Scientist: The starting design is an 89-residue minibinder against a bacterial phage associated protein, possibly a single domain of it.

Target: MKYWLVGASWGGQGHQDQFFVENGYWVLEWESSQQPDQFAKGEKIQVGDRIAIKRMKGQGSSEIKILHIGIVKGVISETNKIICVVDWIVKNLDRNVESRGCFKSIHDPYDKDEWIEKIFCL

Starting design: DDDEEARREARRRFGPPGVVKPLTVRVDGRTLSVVAALVGDNDDDAVLFLLVRRPRRRRLIPYSPSEVARAPPVIRVIFIILLEARRRQ

Computed backbone of the complex, before any changes:
Amino acid sequence: MKYWLVGASWGGQGHQDQFFVENGYWVLEWESSQQPDQFAKGEKIQVGDRIAIKRMKGQGSSEIKILHIGIVKGVISETNKIICVVDWIVKNLDRNVESRGCFKSIHDPYDKDEWIEKIFCL
Amino acid sequence: DDDEEARREARRRFGPPGVVKPLTVRVDGRTLSVVAALVGDNDDDAVLFLLVRRPRRRRLIPYSPSEVARAPPVIRVIFIILLEARRRQ
Repeated sequence: MKYWLVGASWGGQGHQDQFFVENGYWVLEWESSQQPDQFAKGEKIQVGDRIAIKRMKGQGSSEIKILHIGIVKGVISETNKIICVVDWIVKNLDRNVESRGCFKSIHDPYDKDEWIEKIFCL
Repeated sequence: DDDEEARREARRRFGPPGVVKPLTVRVDGRTLSVVAALVGDNDDDAVLFLLVRRPRRRRLIPYSPSEVARAPPVIRVIFIILLEARRRQ
């Protein structure tokens, strides 16, 4: 079981997290100028993994805000998208944690450690 | 081929689909090849078809909007994906 930190803000401003939570999913879209390494990471998401939506707190902050926590229930793949079916079990958090450089739409999966436990604490 | 089969079955039962997408679905420890099709111009009346590839035979499963609302979450997410794809056309 792995832990995923993902973004849901298009261009840093188009916040999609409420729509995702309301509809039980999360999506990574590939665009003509996208970075292939991020899409390859999304292909590694497995059913049963944990997923958290994070948001940057602002320029110069050493922290990120954790907004929602979920369990991956399914993964749907098509040409330009990786879609996770998510059971969002904790919603609308205001939980701040150390950023650890997590500023991209998707990052490499984490194993459980003290930082991850702080993020995913129910 | 499977795309064409799904289009023919959907057209036969409900009319021409507005959007058709081949999907790979991982759920419940299984990987499924699914061709999803959406028929109907109106979100309230749209019917979702799923052509699911099985070892013995293909299975075509129609979902009305009320049936989608009561279906497993993966079905509802597929419906949302196709509705969003249609909107972008």

How does it sit?

Colleague: Every structure and outcome here is computed, so effects on binding are educated guesses, not measurements. The binder's first strand pairs with a target strand, Thr24 making a backbone hydrogen bond to target Ser77 and Arg26 to target Val75. Its third helix lies across target Asn23, Tyr25, Ile76, Ile83 and Val85. Binder Lys21 and Arg88 form salt bridges with target Glu78 and Glu29, respectively.

Scientist: Take Pro16Glu with Leu23Met. Pro16, in a binder loop, has no steady contact, while Leu23 rests against target Ile76 and Glu78. Does this mutant gain or lose predicted affinity?

Colleague: It gains predicted affinity and becomes the running best. Met23 touches only target Ile76, and Glu16 makes no steady contact. Binder Ile81 picks up target Tyr25, though some packing elsewhere disappears. Flexible methionine may fit better, but either mutation could be responsible.

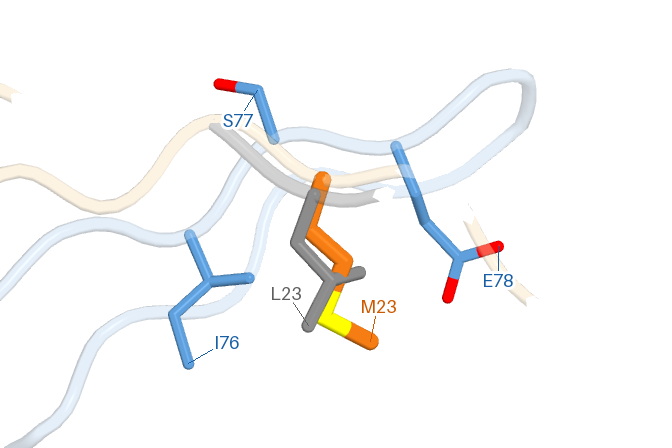
Leu23Met by target Ile76, Ser77 and Glu78, with the old side chain gray, the new orange and target residues blue. The close-ups each come from a single predicted structure, whose polar contacts are dashed; only those that persist from model to model count as bonds in the text.

Scientist: Binder Arg26 lies against target Val75 and hydrogen-bonds to target Gln46 and the Ile45 backbone. Val74 touches target Ile76 and Val85, and Arg76 bonds to target Asn23's backbone. Should we expect improvement from Arg26Asn, Val74Gln and Arg76Phe?

Colleague: No, expect a steep decline. The prediction cannot place this binder reliably. Losing arginine hydrogen bonds while putting a polar group on a hydrophobic patch could explain that.

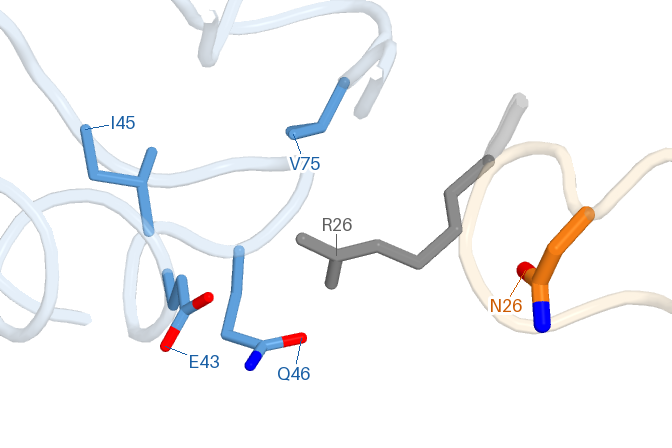
Arg26Asn, laid onto the earlier pose, near target Glu43, Ile45, Gln46 and Val75.

Scientist: Does predicted binding rise after Lys21Asn and Arg26Asp? These replace the lysine paired with target Glu78 and the arginine reaching target Ile45 and Gln46.

Colleague: No, it falls. Asn21 hydrogen-bonds to target Glu78 instead of forming a salt bridge, and Asp26 keeps only the backbone bond to target Val75. Aspartate is probably too short, and its charge may be unwelcome near target Glu43.

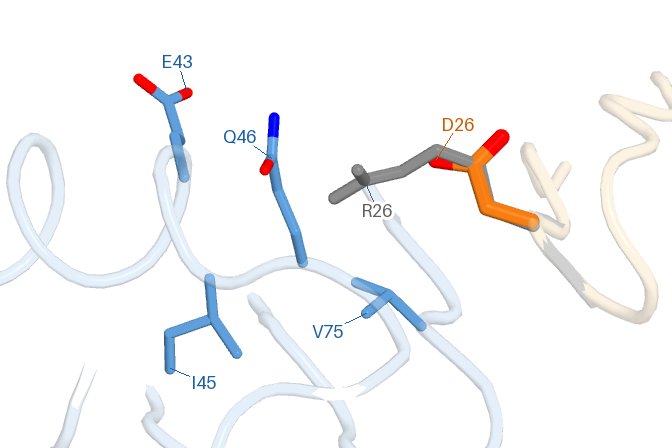
Arg26Asp near target Glu43, Ile45, Gln46 and Val75.

Scientist: Binder Met23 leans on target Ile76. Does Met23Arg alone improve modelled binding?

Colleague: No, it makes it far worse. Arg23 still touches target Ile76 and even adds a salt bridge with target Glu78, so the contacts don't explain the drop. Perhaps a bulky charged group is costly to accommodate here.

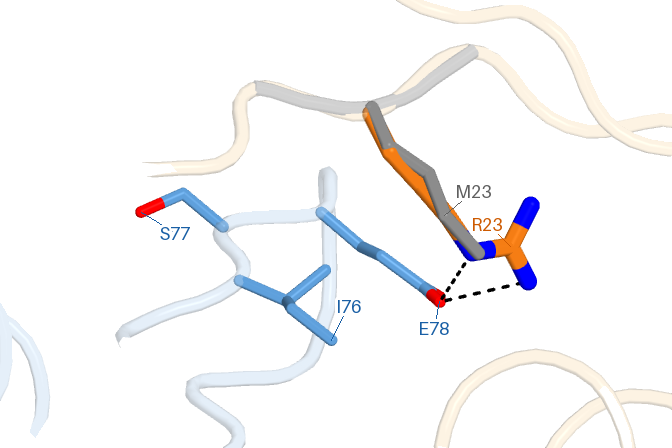
Met23Arg beside target Ile76, Ser77 and Glu78.

Scientist: Binder Glu9 and Val68, in the first and second helices, have no steady target contact. What is the predicted net effect of Glu9Arg with Val68Ile?

Colleague: Essentially none, so the running best stands. Neither new side chain engages the target, which is presumably why even a charge reversal matters little.

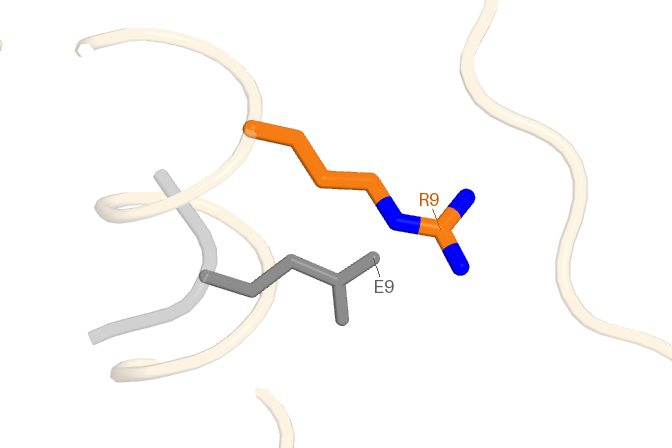
Glu9Arg, with the old binder laid onto the new pose and no target residue close enough to draw.

Scientist: On the binder's third helix, Arg76 touches target Asn23, and Ile81 meets target Tyr25 and Ile83. With Arg76His and Ile81Val, is the modelled hold any different?

Colleague: Not really, and neither is kept. His76 also hydrogen-bonds to target Asn23. Val81 keeps target Ile83 but loses Tyr25, while binder Glu84 gains target Phe19. The replacements seem to do much the same jobs.

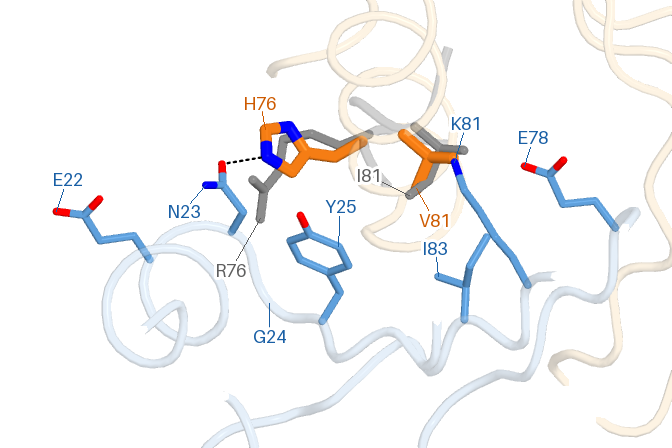
Ile81Val and Arg76His near target Asn23, Tyr25 and Ile83.

Scientist: Binder Lys21 and Arg88 pair with target Glu78 and Glu29, and Val77 sits on target Tyr25 and Val85. Do Lys21Phe, Val77His and Arg88His gain or lose predicted affinity?

Colleague: They lose a great deal, and no dependable pose emerges. The mutant gives up salt-bridging side chains and puts a polar ring on a hydrophobic surface. Any of these could contribute.

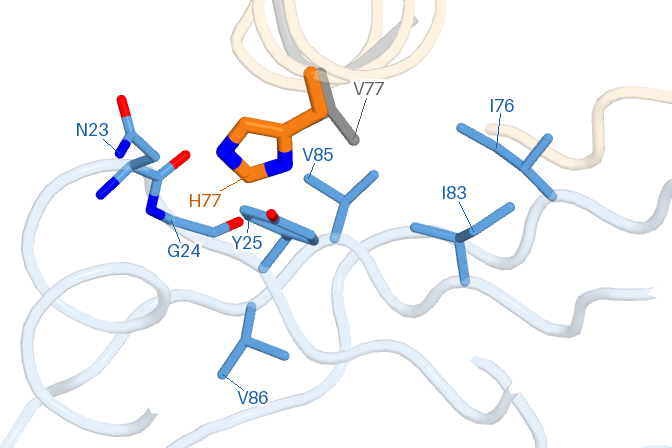
Val77His, laid onto the earlier pose, near target Tyr25, Ile76, Ile83 and Val85.

Scientist: Arg54, on the binder's third strand, has no lasting target contact. Should we expect improvement from Arg54Ser?

Colleague: Yes, improvement is expected, and this becomes the running best. Ser54 makes no steady contact either, so the interface offers no explanation. The effect might come through the binder's own fold or charge.

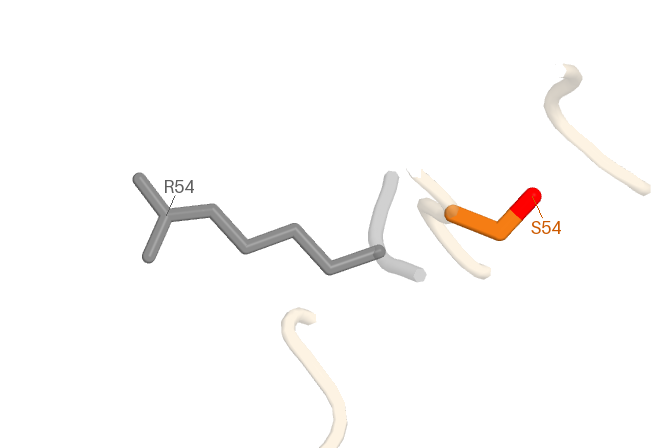
Arg54Ser, with no target residue close enough to draw.

Scientist: Binder Met23 touches target Ile76, while Phe79 has no steady partner. Does predicted binding rise after Met23Leu and Phe79Ile?

Colleague: No, it falls. Leu23 regains target Glu78 and binder Val77 and Ile81 return to target Ile76, but binder Ile80 loses target Phe19. That fits a preference for methionine over leucine, although Ile79, still without a target contact, could be disturbing the helix.

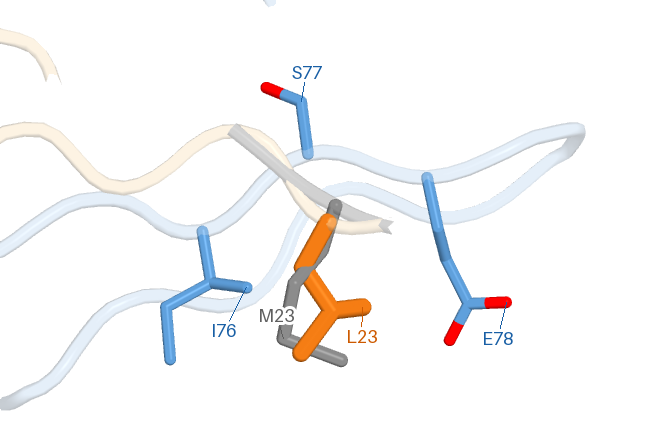
Met23Leu beside target Ile76, Ser77 and Glu78.

Scientist: Binder Arg26 engages target Ile45 and Val75, and Ile81 touches target Ile83. Do Arg26Gly and Ile81Leu improve modelled binding?

Colleague: No, they make it worse. Leu81 adds target Ile76, but Gly26 retains only the backbone bond to target Val75. I suspect the missing arginine, especially as glycine also tends to destabilize strands.

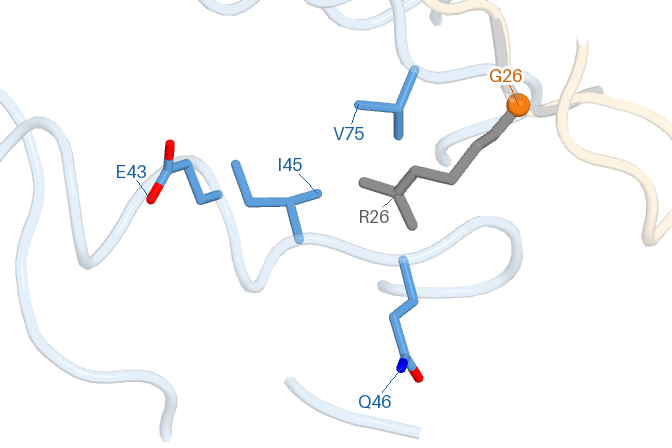
Arg26Gly near target Glu43, Ile45, Gln46 and Val75.

Scientist: Binder Val74 contacts target Ile76 and Val85, and Ile80 covers target Phe19, Asn23 and Tyr25. What is the predicted net effect of Val74Ile with Ile80Arg?

Colleague: A net loss. Ile74 keeps the same partners, whereas Arg80 gains a hydrogen bond to target Asn23 but leaves Phe19. That aromatic patch may prefer a hydrophobic cover.

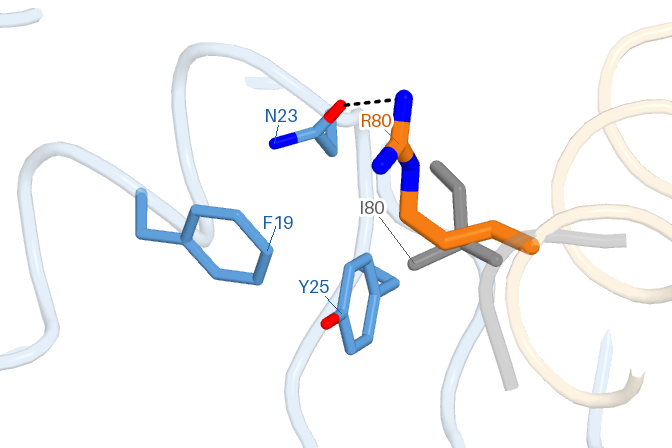
Ile80Arg by target Phe19, Asn23 and Tyr25.

Scientist: Binder Met23 rests on target Ile76, Ile78 grazes it, and Ile80 covers the aromatic patch. Do Met23Ala, Ile78Val and Ile80Val change the modelled hold?

Colleague: Yes, it weakens. Ala23 hardly reaches the target, and binder Lys21 loses its salt bridge. Val78 and Val80 keep their predecessors' partners. Shrinking these side chains together may loosen the fit, but none can be singled out.

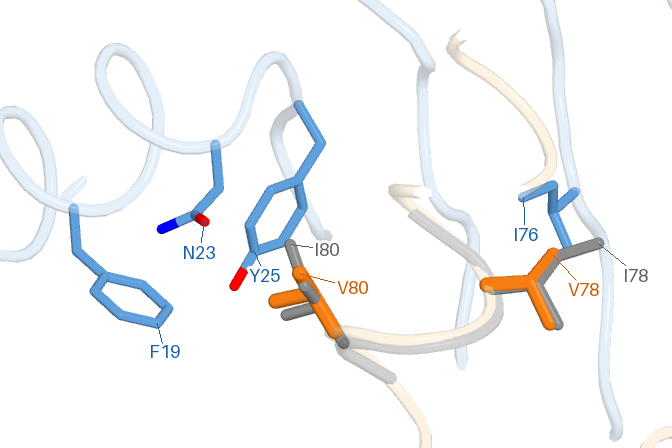
Ile80Val and Ile78Val near target Phe19, Asn23, Tyr25 and Ile76.

Scientist: Does Ile80Gln alone, at that binder position over target Phe19, Asn23 and Tyr25, gain or lose predicted affinity?

Colleague: It loses predicted affinity. Gln80 only brushes target Phe19 and Asn23 and leaves Tyr25. This isolates the position and suggests that isoleucine's nonpolar packing against the rings matters.

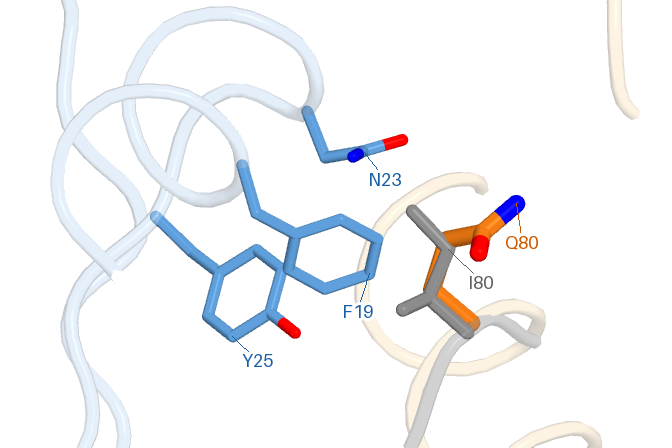
Ile80Gln by target Phe19, Asn23 and Tyr25.

Scientist: Binder Val25 presses on target Ile76, and Pro73 just grazes target Val85. Should we expect improvement from Val25Arg with Pro73Tyr?

Colleague: No, expect a large decline. Arg25 abandons target Ile76 and scarcely meets Val75, Tyr73 still only grazes target Val85, and binder Ile80 loses target Tyr25. Replacing a hydrophobic strand contact with a charge is the likelier cause, though it isn't isolated.

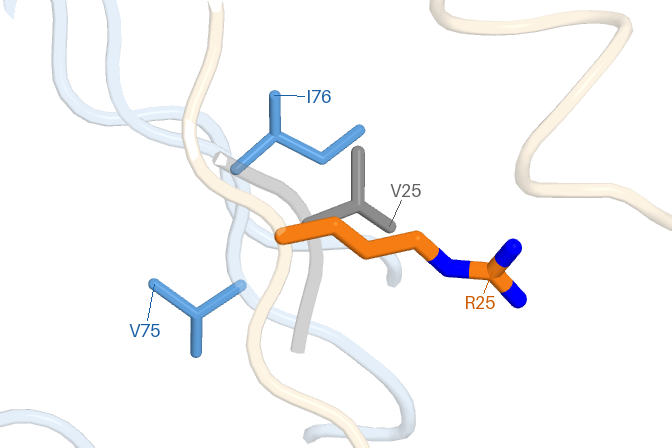
Val25Arg near target Val75 and Ile76.

Scientist: Does predicted binding rise after Pro73Leu and Arg88Lys? The binder's proline skims target Val85, and its arginine pairs with target Glu29 while close to target Lys81.

Colleague: No, it stays flat, and the running best is unchanged. Leu73 settles onto target Val85, and Lys88 preserves both the salt bridge and the like-charge neighbor. The added packing apparently counts for little, or is offset.

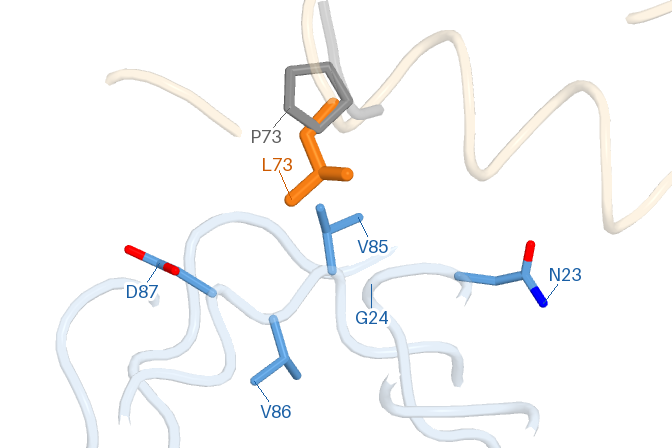
Pro73Leu near target Gly24 and Val85.

Scientist: Binder Asp3 has no steady contact, Pro73 skims target Val85, and Glu84 barely reaches target Phe19. Do Asp3Glu, Pro73Leu and Glu84Arg improve modelled binding?

Colleague: Yes, and this becomes the running best. Leu73 contacts target Gly24 and Val85, while Arg84 lies against target Phe19 and hydrogen-bonds to Tyr25. Glu3 remains without a partner. Arginine's long chain may suit the aromatic surface, but the credit cannot be divided.

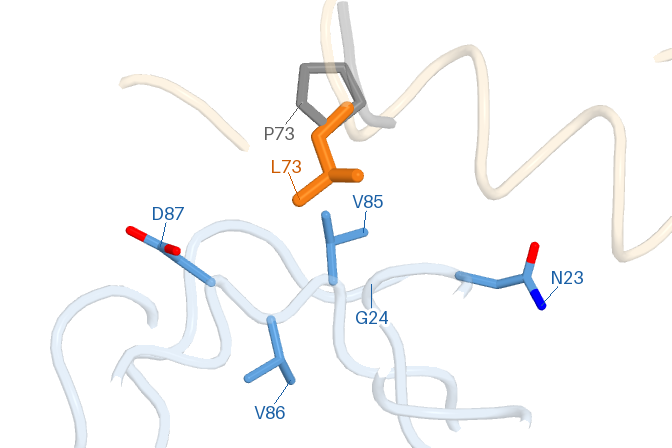
Pro73Leu beside target Asn23, Gly24 and Val85.

Scientist: What is the predicted net effect of Lys21Glu and Arg84Met, replacing the binder's salt bridge to target Glu78 and its contacts with target Phe19 and Tyr25?

Colleague: No net effect, so neither is kept. Glu21 sits near the like-charged target Glu78, and Met84 keeps target Phe19 without the hydrogen bond. The lost polar interactions therefore look dispensable, unless new packing of binder Met23 on target Glu78 compensates.

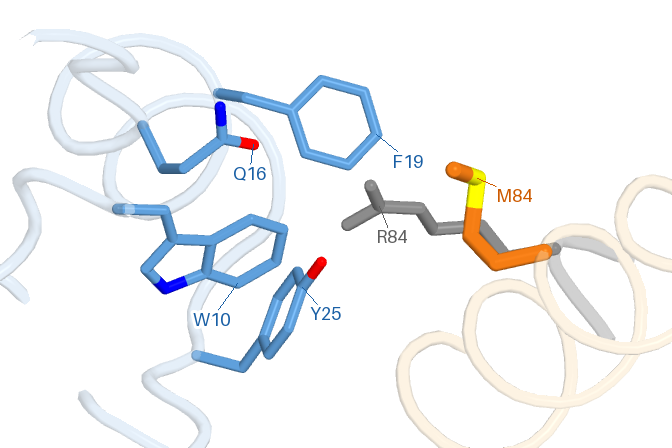
Arg84Met near target Trp10, Gln16, Phe19 and Tyr25.

Scientist: With Met23Ser, which shortens the binder side chain on target Ile76, is the modelled hold any different?

Colleague: Not really, so methionine stays. Ser23 makes only glancing contact, binder Lys21 loses its salt bridge, and binder Ile81 gains target Tyr25. Methionine's packing seems inessential in this background.

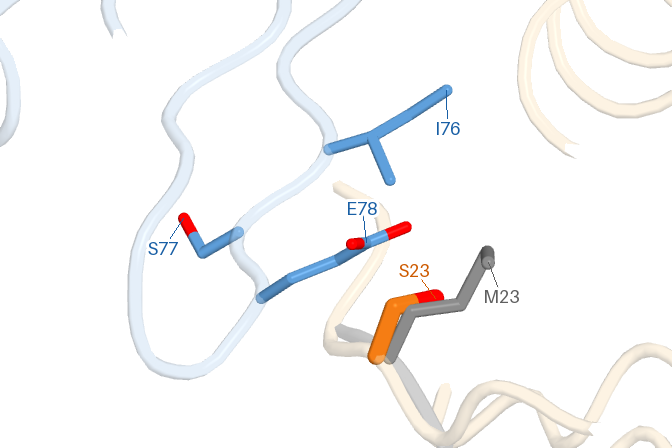
Met23Ser beside target Ile76, Ser77 and Glu78.

Scientist: Which design comes out best overall?

Colleague: The one carrying Asp3Glu, Pro16Glu, Leu23Met, Arg54Ser, Pro73Leu and Glu84Arg. It is predicted to bind far better than the start, with a confidently modelled interface.

Its sequence: DDEEEARREARRRFGEPGVVKPMTVRVDGRTLSVVAALVGDNDDDAVLFLLVRSPRRRRLIPYSPSEVARAPLVIRVIFIILLRARRRQ

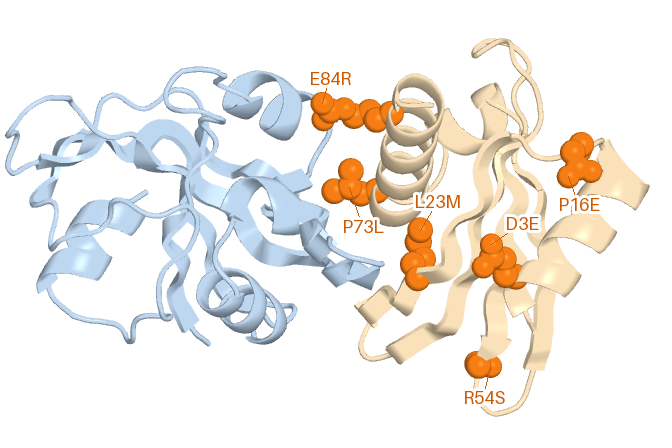
The whole final complex, target pale blue and binder pale orange, with side chains that differ from the start as orange spheres.

Scientist: So what does this target want from a binder?

Colleague: The predictions favor a strand paired with target Val75 and Ser77, with hydrophobic Val25 on target Ile76 and long Arg26 reaching target Ile45 and Gln46. Beside it, they favor a nonpolar helix face of Leu73, Val74, Val77, Ile80 and Ile81, covering target Phe19, Tyr25, Ile83 and Val85. The evidence is cleanest for Ile80, since most others change only in combination.

A long side chain at binder position 84, arginine or methionine, suits target Phe19, and arginine or lysine at 88 pairs with target Glu29. The Lys21 salt bridge appears optional. Binder position 23 accepts methionine or serine, and serine beats arginine at 54 for reasons the contacts don't reveal. The predictions argue against arginine at 23, shortening Arg26, and polar or charged replacements at 25, 74, 77 and especially 80.